# Side-chain swaps in a minibinder against a dodecin domain-containing protein

The site on this dodecin domain-containing protein posed a mixed chemical problem. Its strand edges and loops exposed backbone groups capable of hydrogen bonding, while aliphatic and aromatic side chains lay close to acidic and basic ones. A binder had to cover the nonpolar surface without stranding the polar groups beside it.

Target sequence: MAIVKTSDIVGSSPKGWEDAVRAAVERASRTLIGLQEVEVTRLNAKIEGGNIVEYRAHVKIHFLLDEELPLHE

Starting minibinder, 72 residues: SRIKFRLPPPGDVDLEGEGLTPEELERLIRIFEEQLKELPDSTTFDEEQREAFAAFLKATIEALKEALERAS

The two are predicted to dock like this:
């Protein structure tokens, strides 16, 4: 039986929203196993003096929990 | 082994900052137009996902142009 859990992560990038999402997924991949879906719930940007200084992507990561490890040989 | 992606509806973008001058609105429009031109070079997302980002950028540009028109 597989259980799906979610985690909320904010990705950040000076380049654009696409890169902000990529950064969030990369970060999640370092600590979570069984990533199934990335749901982007919000995109925003921080503006200073008419320049975008930070792109942010708010993502909900859907991942599987491993209920049982493989058998020992 | 492709992770499934979902994006929010186009045109719902929050820009953090105080009220923008016409000059700042013009600059933001140019920035987003440039990003729209460069989007086909995506390395993370497939074509469907890039189309969703493009729709998002286009909606944002349109909203900024409308704000610029009102501010002028």
């Amino acid at each position: 039986m597989a259980i799906v859990k979610t985690s909320d992560i904010v990705g950040s990038s000076p380049k654009g929203w696409e890169d902000a999402v990529r950064a969030a997924v990369e970060r999640a991949s370092r600590t979570l196993i069984g990533l199934q879906e990335v749901e982007v719930t919000r995109l925003n940007a921080k503006i200073e003096g008419g320049n975008i200084v930070e792109y942010r992507a708010h993502v909900k990561i859907h991942f599987l929990l491993d209920e049982e490890l493989p058998l020992h040989e | 082994s492709r992770i499934k992606f979902r994006l929010p509806p186009p045109g719902d973008v929050d820009l953090e900052g105080e009220g923008l001058t016409p000059e700042e609105l013009e600059r933001l429009i140019r920035i987003f137009e440039e990003q729209l031109k460069e989007l086909p070079d995506s390395t993370t997302f497939d074509e469907e996902q890039r189309e969703a980002f493009a729709a998002f950028l286009k909606a944002t540009i349109e909203a900024l142009k409308e704000a610029l028109e009102r501010a002028s």

All structures and effects on binding were computed, not measured. In the starting model, binder strand 1 paired with target Q36–V40 and strand 2 with target L43–I47, while the binder's helices covered the region around target W17, I52 and Y55. Each candidate was made from, and compared with, the best design so far, called the incumbent. Swaps always refer to binder residues.

## R6→K + I31→V + F53→W

Together, R6→K, I31→V and F53→W had an essentially neutral predicted effect. On strand 1, lysine kept the salt bridge to target E37 but lost that to E39. Position 31 in helix 1 remained marginal, and tryptophan in helix 2 added contact with target V21. Gains and losses may have cancelled, and the starting design stayed.

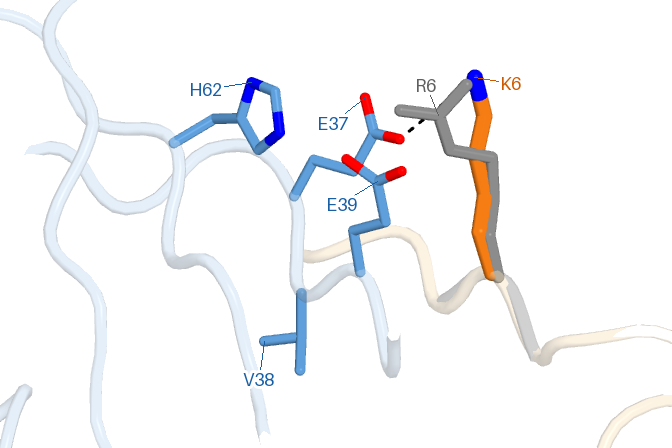
R6→K is shown near target E37, V38 and E39, with the old side chain gray, the new one orange and target residues blue. The close-ups each come from a single predicted structure, whose polar contacts are dashed; some don't hold up in repeat predictions, and the text doesn't count them.

## E38→A

E38→A left the design about as likely to bind, by the model, and was not kept. Neither side chain at this helix 1 position engaged the target consistently.

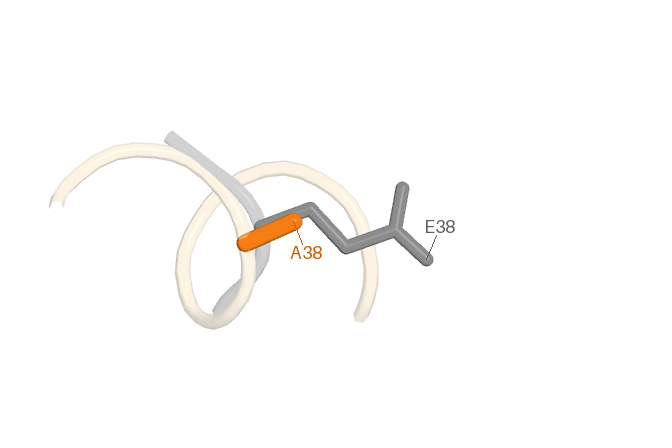
E38→A is shown with no target residue near enough to draw.

## F56→H

F56→H was predicted to boost binding and became part of the incumbent. Both rings rested against target L43 from helix 2. Elsewhere, binder V13 gained contact with target L43 and binder L39 with target E18, although binder E24 lost its hydrogen bond to target G50. The smaller ring may have let its surroundings settle closer.

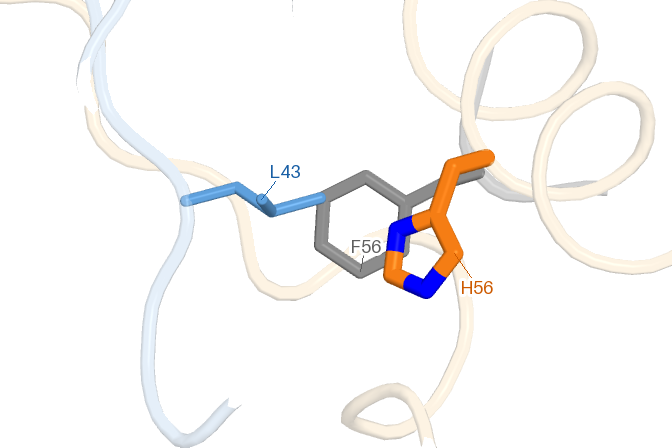
F56→H is shown beside target L43.

## P10→Q

The predicted effect of P10→Q was negative. Neither loop residue made lasting target contact, but nearby binder V13 left target W17 and L43, and binder D14 lost its backbone hydrogen bond to target L43. Proline, which was retained, may have helped by restricting the loop's shape.

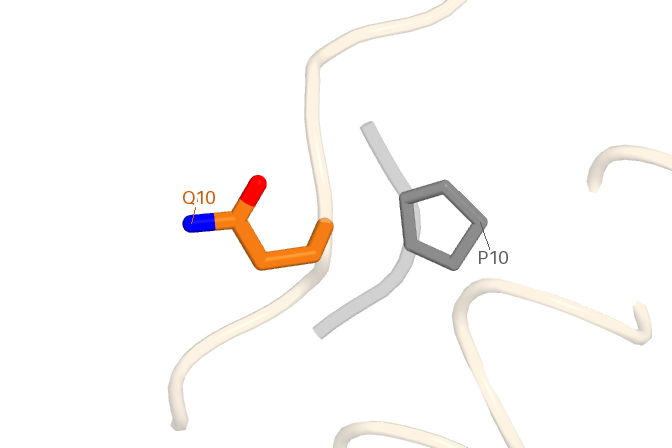
P10→Q is shown without target residues, none being close enough.

## R6→H + D14→Q + F53→N

The candidate with R6→H, D14→Q and F53→N was far less likely to bind, by the model. It removed the charges that had paired with target E37, E39 and R42, along with the ring covering target W17, E18 and V21. The binder could not be placed reliably, so its new contacts were unknown, and no swap could be singled out.

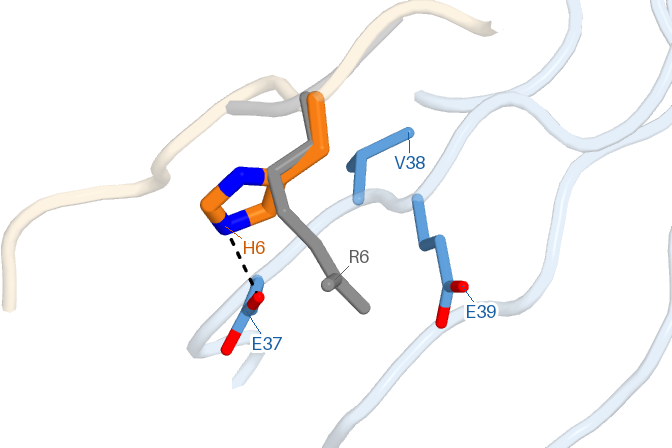
R6→H is shown with target E37, V38 and E39.

## L7→I

L7→I was predicted to diminish binding and was set aside. Both isomers contacted target V40 from the loop after strand 1. However, binder V13 lost target W17 and L43, and binder D14 lost its backbone pairing with target L43, suggesting that branching nearer the backbone shifted the loop.

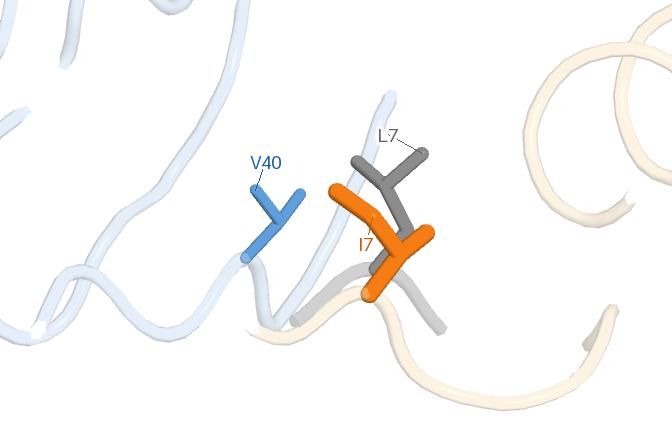
L7→I is shown beside target V40.

## K4→R + I31→Q + Q35→H

K4→R, I31→Q and Q35→H had a strongly positive predicted effect, and all were carried forward. Arginine preserved lysine's strand 1 contacts. In helix 1, where isoleucine had only grazed the target, Q31 hydrogen-bonded to target N51 and the backbone of G50 and I52. Binder H35 exchanged hydrogen bonds to target K15 and Y55 for one to E18 and contact with G16. An amide both donates and accepts hydrogen bonds, making Q31 a plausible contributor, although its effect was not isolated.

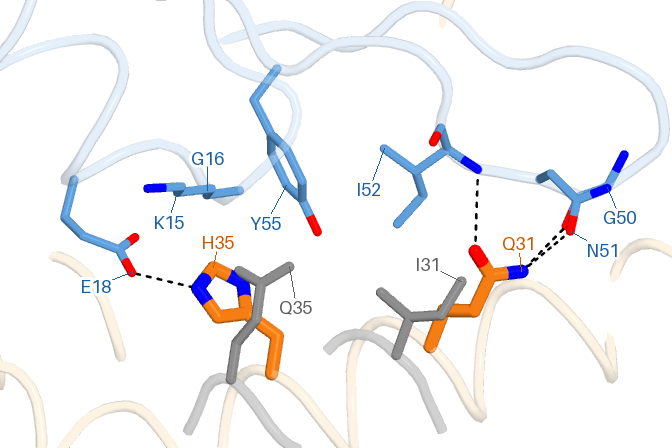
Q35→H and I31→Q are shown with target K15, G16, E18, G50, N51, I52 and Y55.

## I3→V

I3→V made little difference to predicted binding, and the incumbent stood. Just before strand 1, the shorter side chain still reached target L35 and E37, so the extra carbon appeared dispensable.

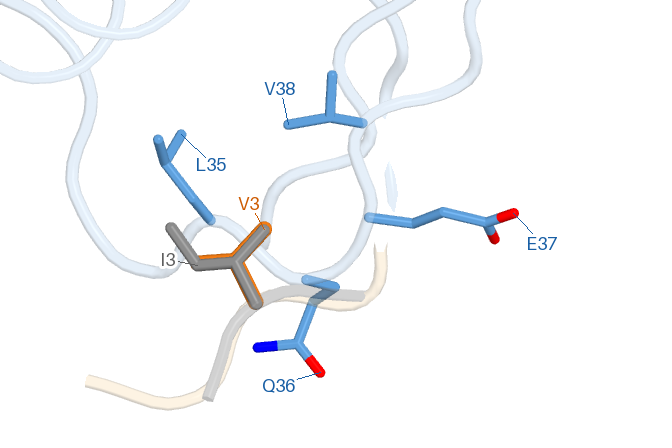
I3→V is shown alongside target L35, Q36, E37 and V38.

## R27→T + Q31→H + H35→R

R27→T, Q31→H and H35→R, all in helix 1, were predicted to diminish binding sharply. Threonine lost arginine's hydrogen bond to the backbone of target G49. Binder H31 bonded to target Y55 instead of G50, N51 and I52, and binder R35 lost the bond to target E18. The rejected candidate probably suffered from this combined loss of polar anchoring.

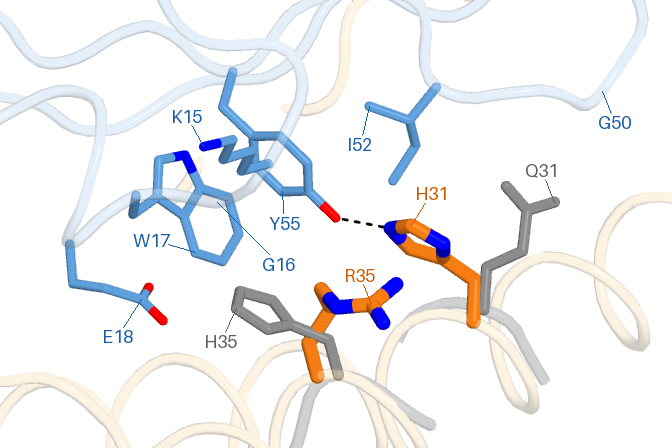
Q31→H and H35→R are shown amid target K15, G16, E18, G50, I52 and Y55.

## V13→P + F32→M + E47→A

With V13→P, F32→M and E47→A, the design was less likely to bind, by the model. Proline in the loop gave up target W17 and L43. Methionine in helix 1 kept target W17 and I52 but lost Y55, and neighbouring binder Q31 lost its bonds to target G50 and N51. Binder position 47 in helix 2 had no stable contact either way, so the other swaps were likelier causes.

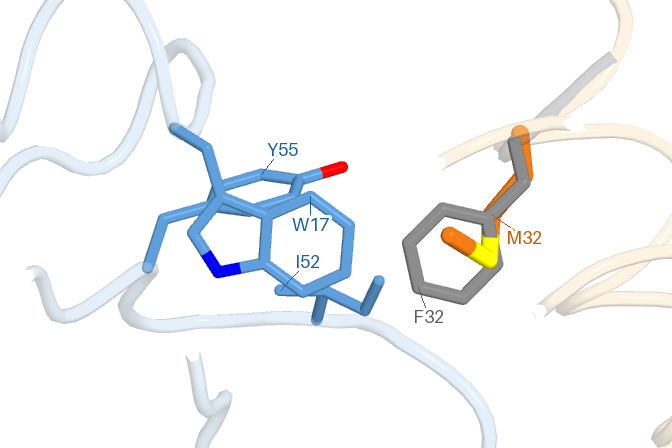
F32→M is shown with target W17, I52 and Y55.

## L28→Q

The predicted effect of L28→Q was strongly negative. Leucine in helix 1 had nestled against target I47, G50 and I52. Glutamine lost the I52 contact, and binder Q31 lost its bond to target G50. This single swap suggested that a polar amide was poorly suited to the patch formed by the target's isoleucines.

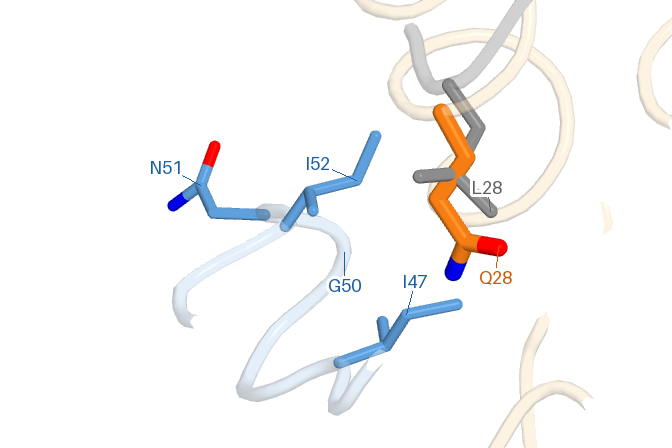
L28→Q is shown with target I47, G50, N51 and I52.

## L7→I in the R4, Q31 and H35 background

In this background, L7→I was predicted to boost binding and was adopted. Isoleucine only brushed target V40, while on strand 2, binder D14 gained contact with target N44, binder L15 met target I47, and binder E16 formed a salt bridge with target R42. Binder V13 again lost its contacts, and binder F32 left target W17. These mixed changes did not clearly explain the reversal, but the swap's value evidently depended on the surrounding sequence.

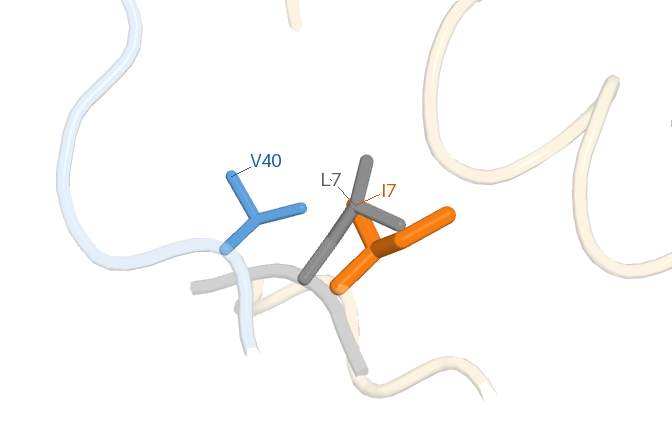
L7→I is shown next to target V40.

## I7→M + Q31→I + H35→N

I7→M, Q31→I and H35→N made the candidate much less likely to bind, by the model. Methionine restored packing against target V40. Binder I31 still touched target I52, but its side chain could not hydrogen-bond to G50, N51 or I52, and binder N35 bonded to target Y55 in place of K15 and E18. The result again pointed to binder positions 31 and 35 without separating them.

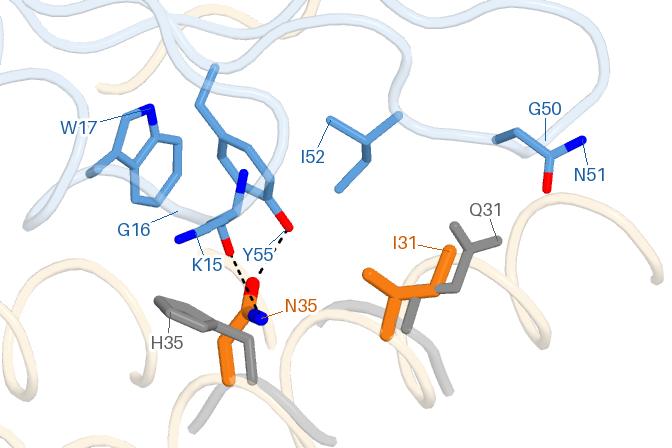
Q31→I and H35→N are shown near target K15, G50, N51, I52 and Y55.

## S1→Y + E16→Q + L20→K

S1→Y, E16→Q and L20→K had a negative predicted effect. The terminal tyrosine found no stable partner. On strand 2, glutamine kept the backbone pairing but replaced salt bridges to target R42 and R56, and a bond to N44, with a hydrogen bond to R56. Lysine in the following loop scarcely reached target I47, which leucine had covered. Weaker charge pairing and lost nonpolar contact may both have contributed.

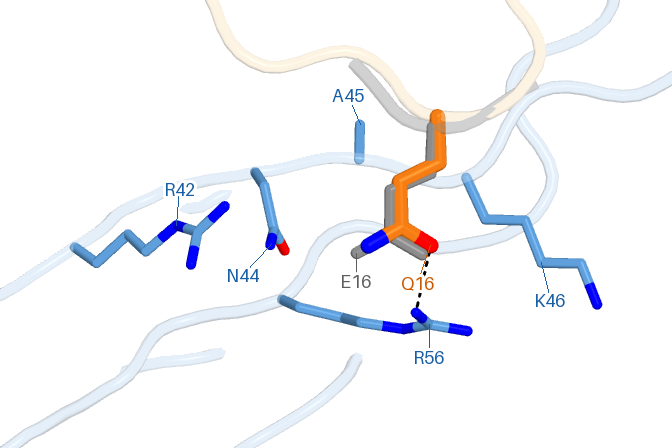
E16→Q is shown with target R42, N44, A45, K46 and R56.

## L39→M

The predicted effect of L39→M was negligible, and leucine stayed. Methionine in helix 1 largely lost leucine's contact with target E18, suggesting that this contact mattered little.

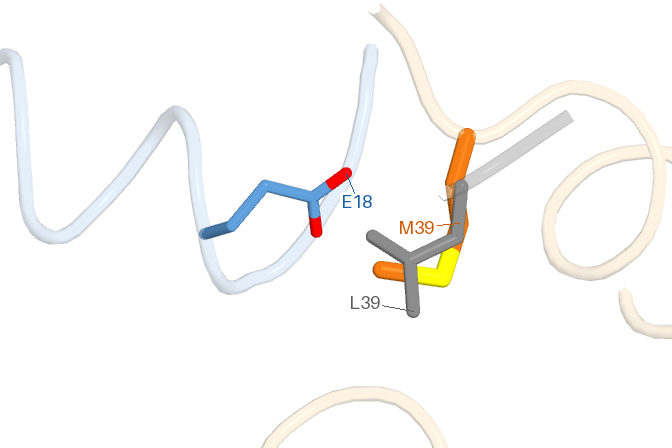
L39→M is shown beside target E18.

## G17→H + E24→I + L57→Y

G17→H, E24→I and L57→Y were predicted to boost binding and were kept. Histidine, in the loop after strand 2, lay against target I47, which glycine had hardly reached. Isoleucine in helix 1 kept contact with target G50 but not G49. In helix 2, tyrosine retained leucine's contact with target W17, added Y55, and hydrogen-bonded to E18 and the W17 backbone. A hydroxyl-bearing ring plausibly suited this partly aromatic, partly polar patch, though the gain could not be assigned to any one swap.

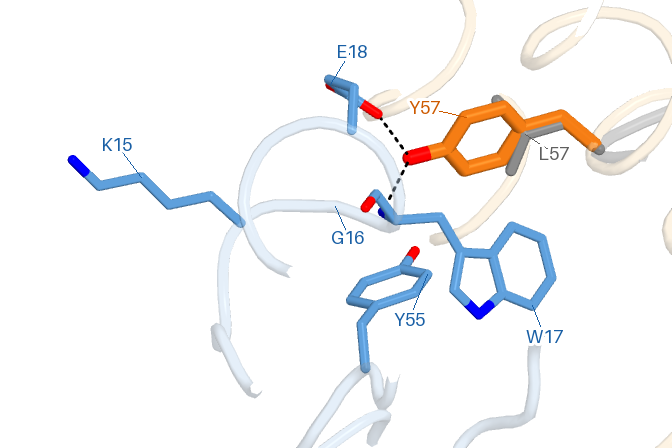
L57→Y is shown with target K15, G16, W17, E18 and Y55.

## The resulting design and the target's preferences

The best design combined K4→R + L7→I + G17→H + E24→I + I31→Q + Q35→H + F56→H + L57→Y. By the model, it was far more likely to bind than the starting design, and its interface was predicted with confidence.

Final sequence: SRIRFRIPPPGDVDLEHEGLTPEILERLIRQFEEHLKELPDSTTFDEEQREAFAAHYKATIEALKEALERAS

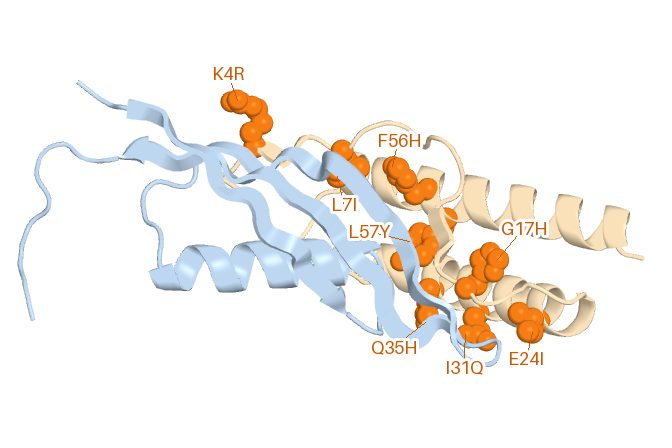
The final complex is shown with the target pale blue, the binder pale orange and side chains that differ from the start as orange spheres.

The predictions favored a binder that paired its backbone with both target strand edges and matched their charges, with basic R4 and R6 facing the target's E37 and E39 patch, and acidic D14 and E16 facing target R42 and R56. They also favored nonpolar cover, most clearly binder L28 near target I47. Aromatic binder residues F5, F32, F45 and F53 covered the surface formed by target W17, V21, V25 and I52.

Around that core, the preferred designs placed side chains capable of hydrogen bonding: binder Q31 at target G50–I52, binder H35 and Y57 near target E18 and Y55, and binder H56 against target L43. Of these, only H56 was tested alone. The predictions argued against a polar residue at binder position 28 and against replacing binder P10. Less directly, they disfavored neutralizing the strand charges, removing the rings at binder positions 32 and 53, or replacing Q31 and H35 together. The opposite outcomes of L7→I indicated that even a conservative swap had to be judged in its own background.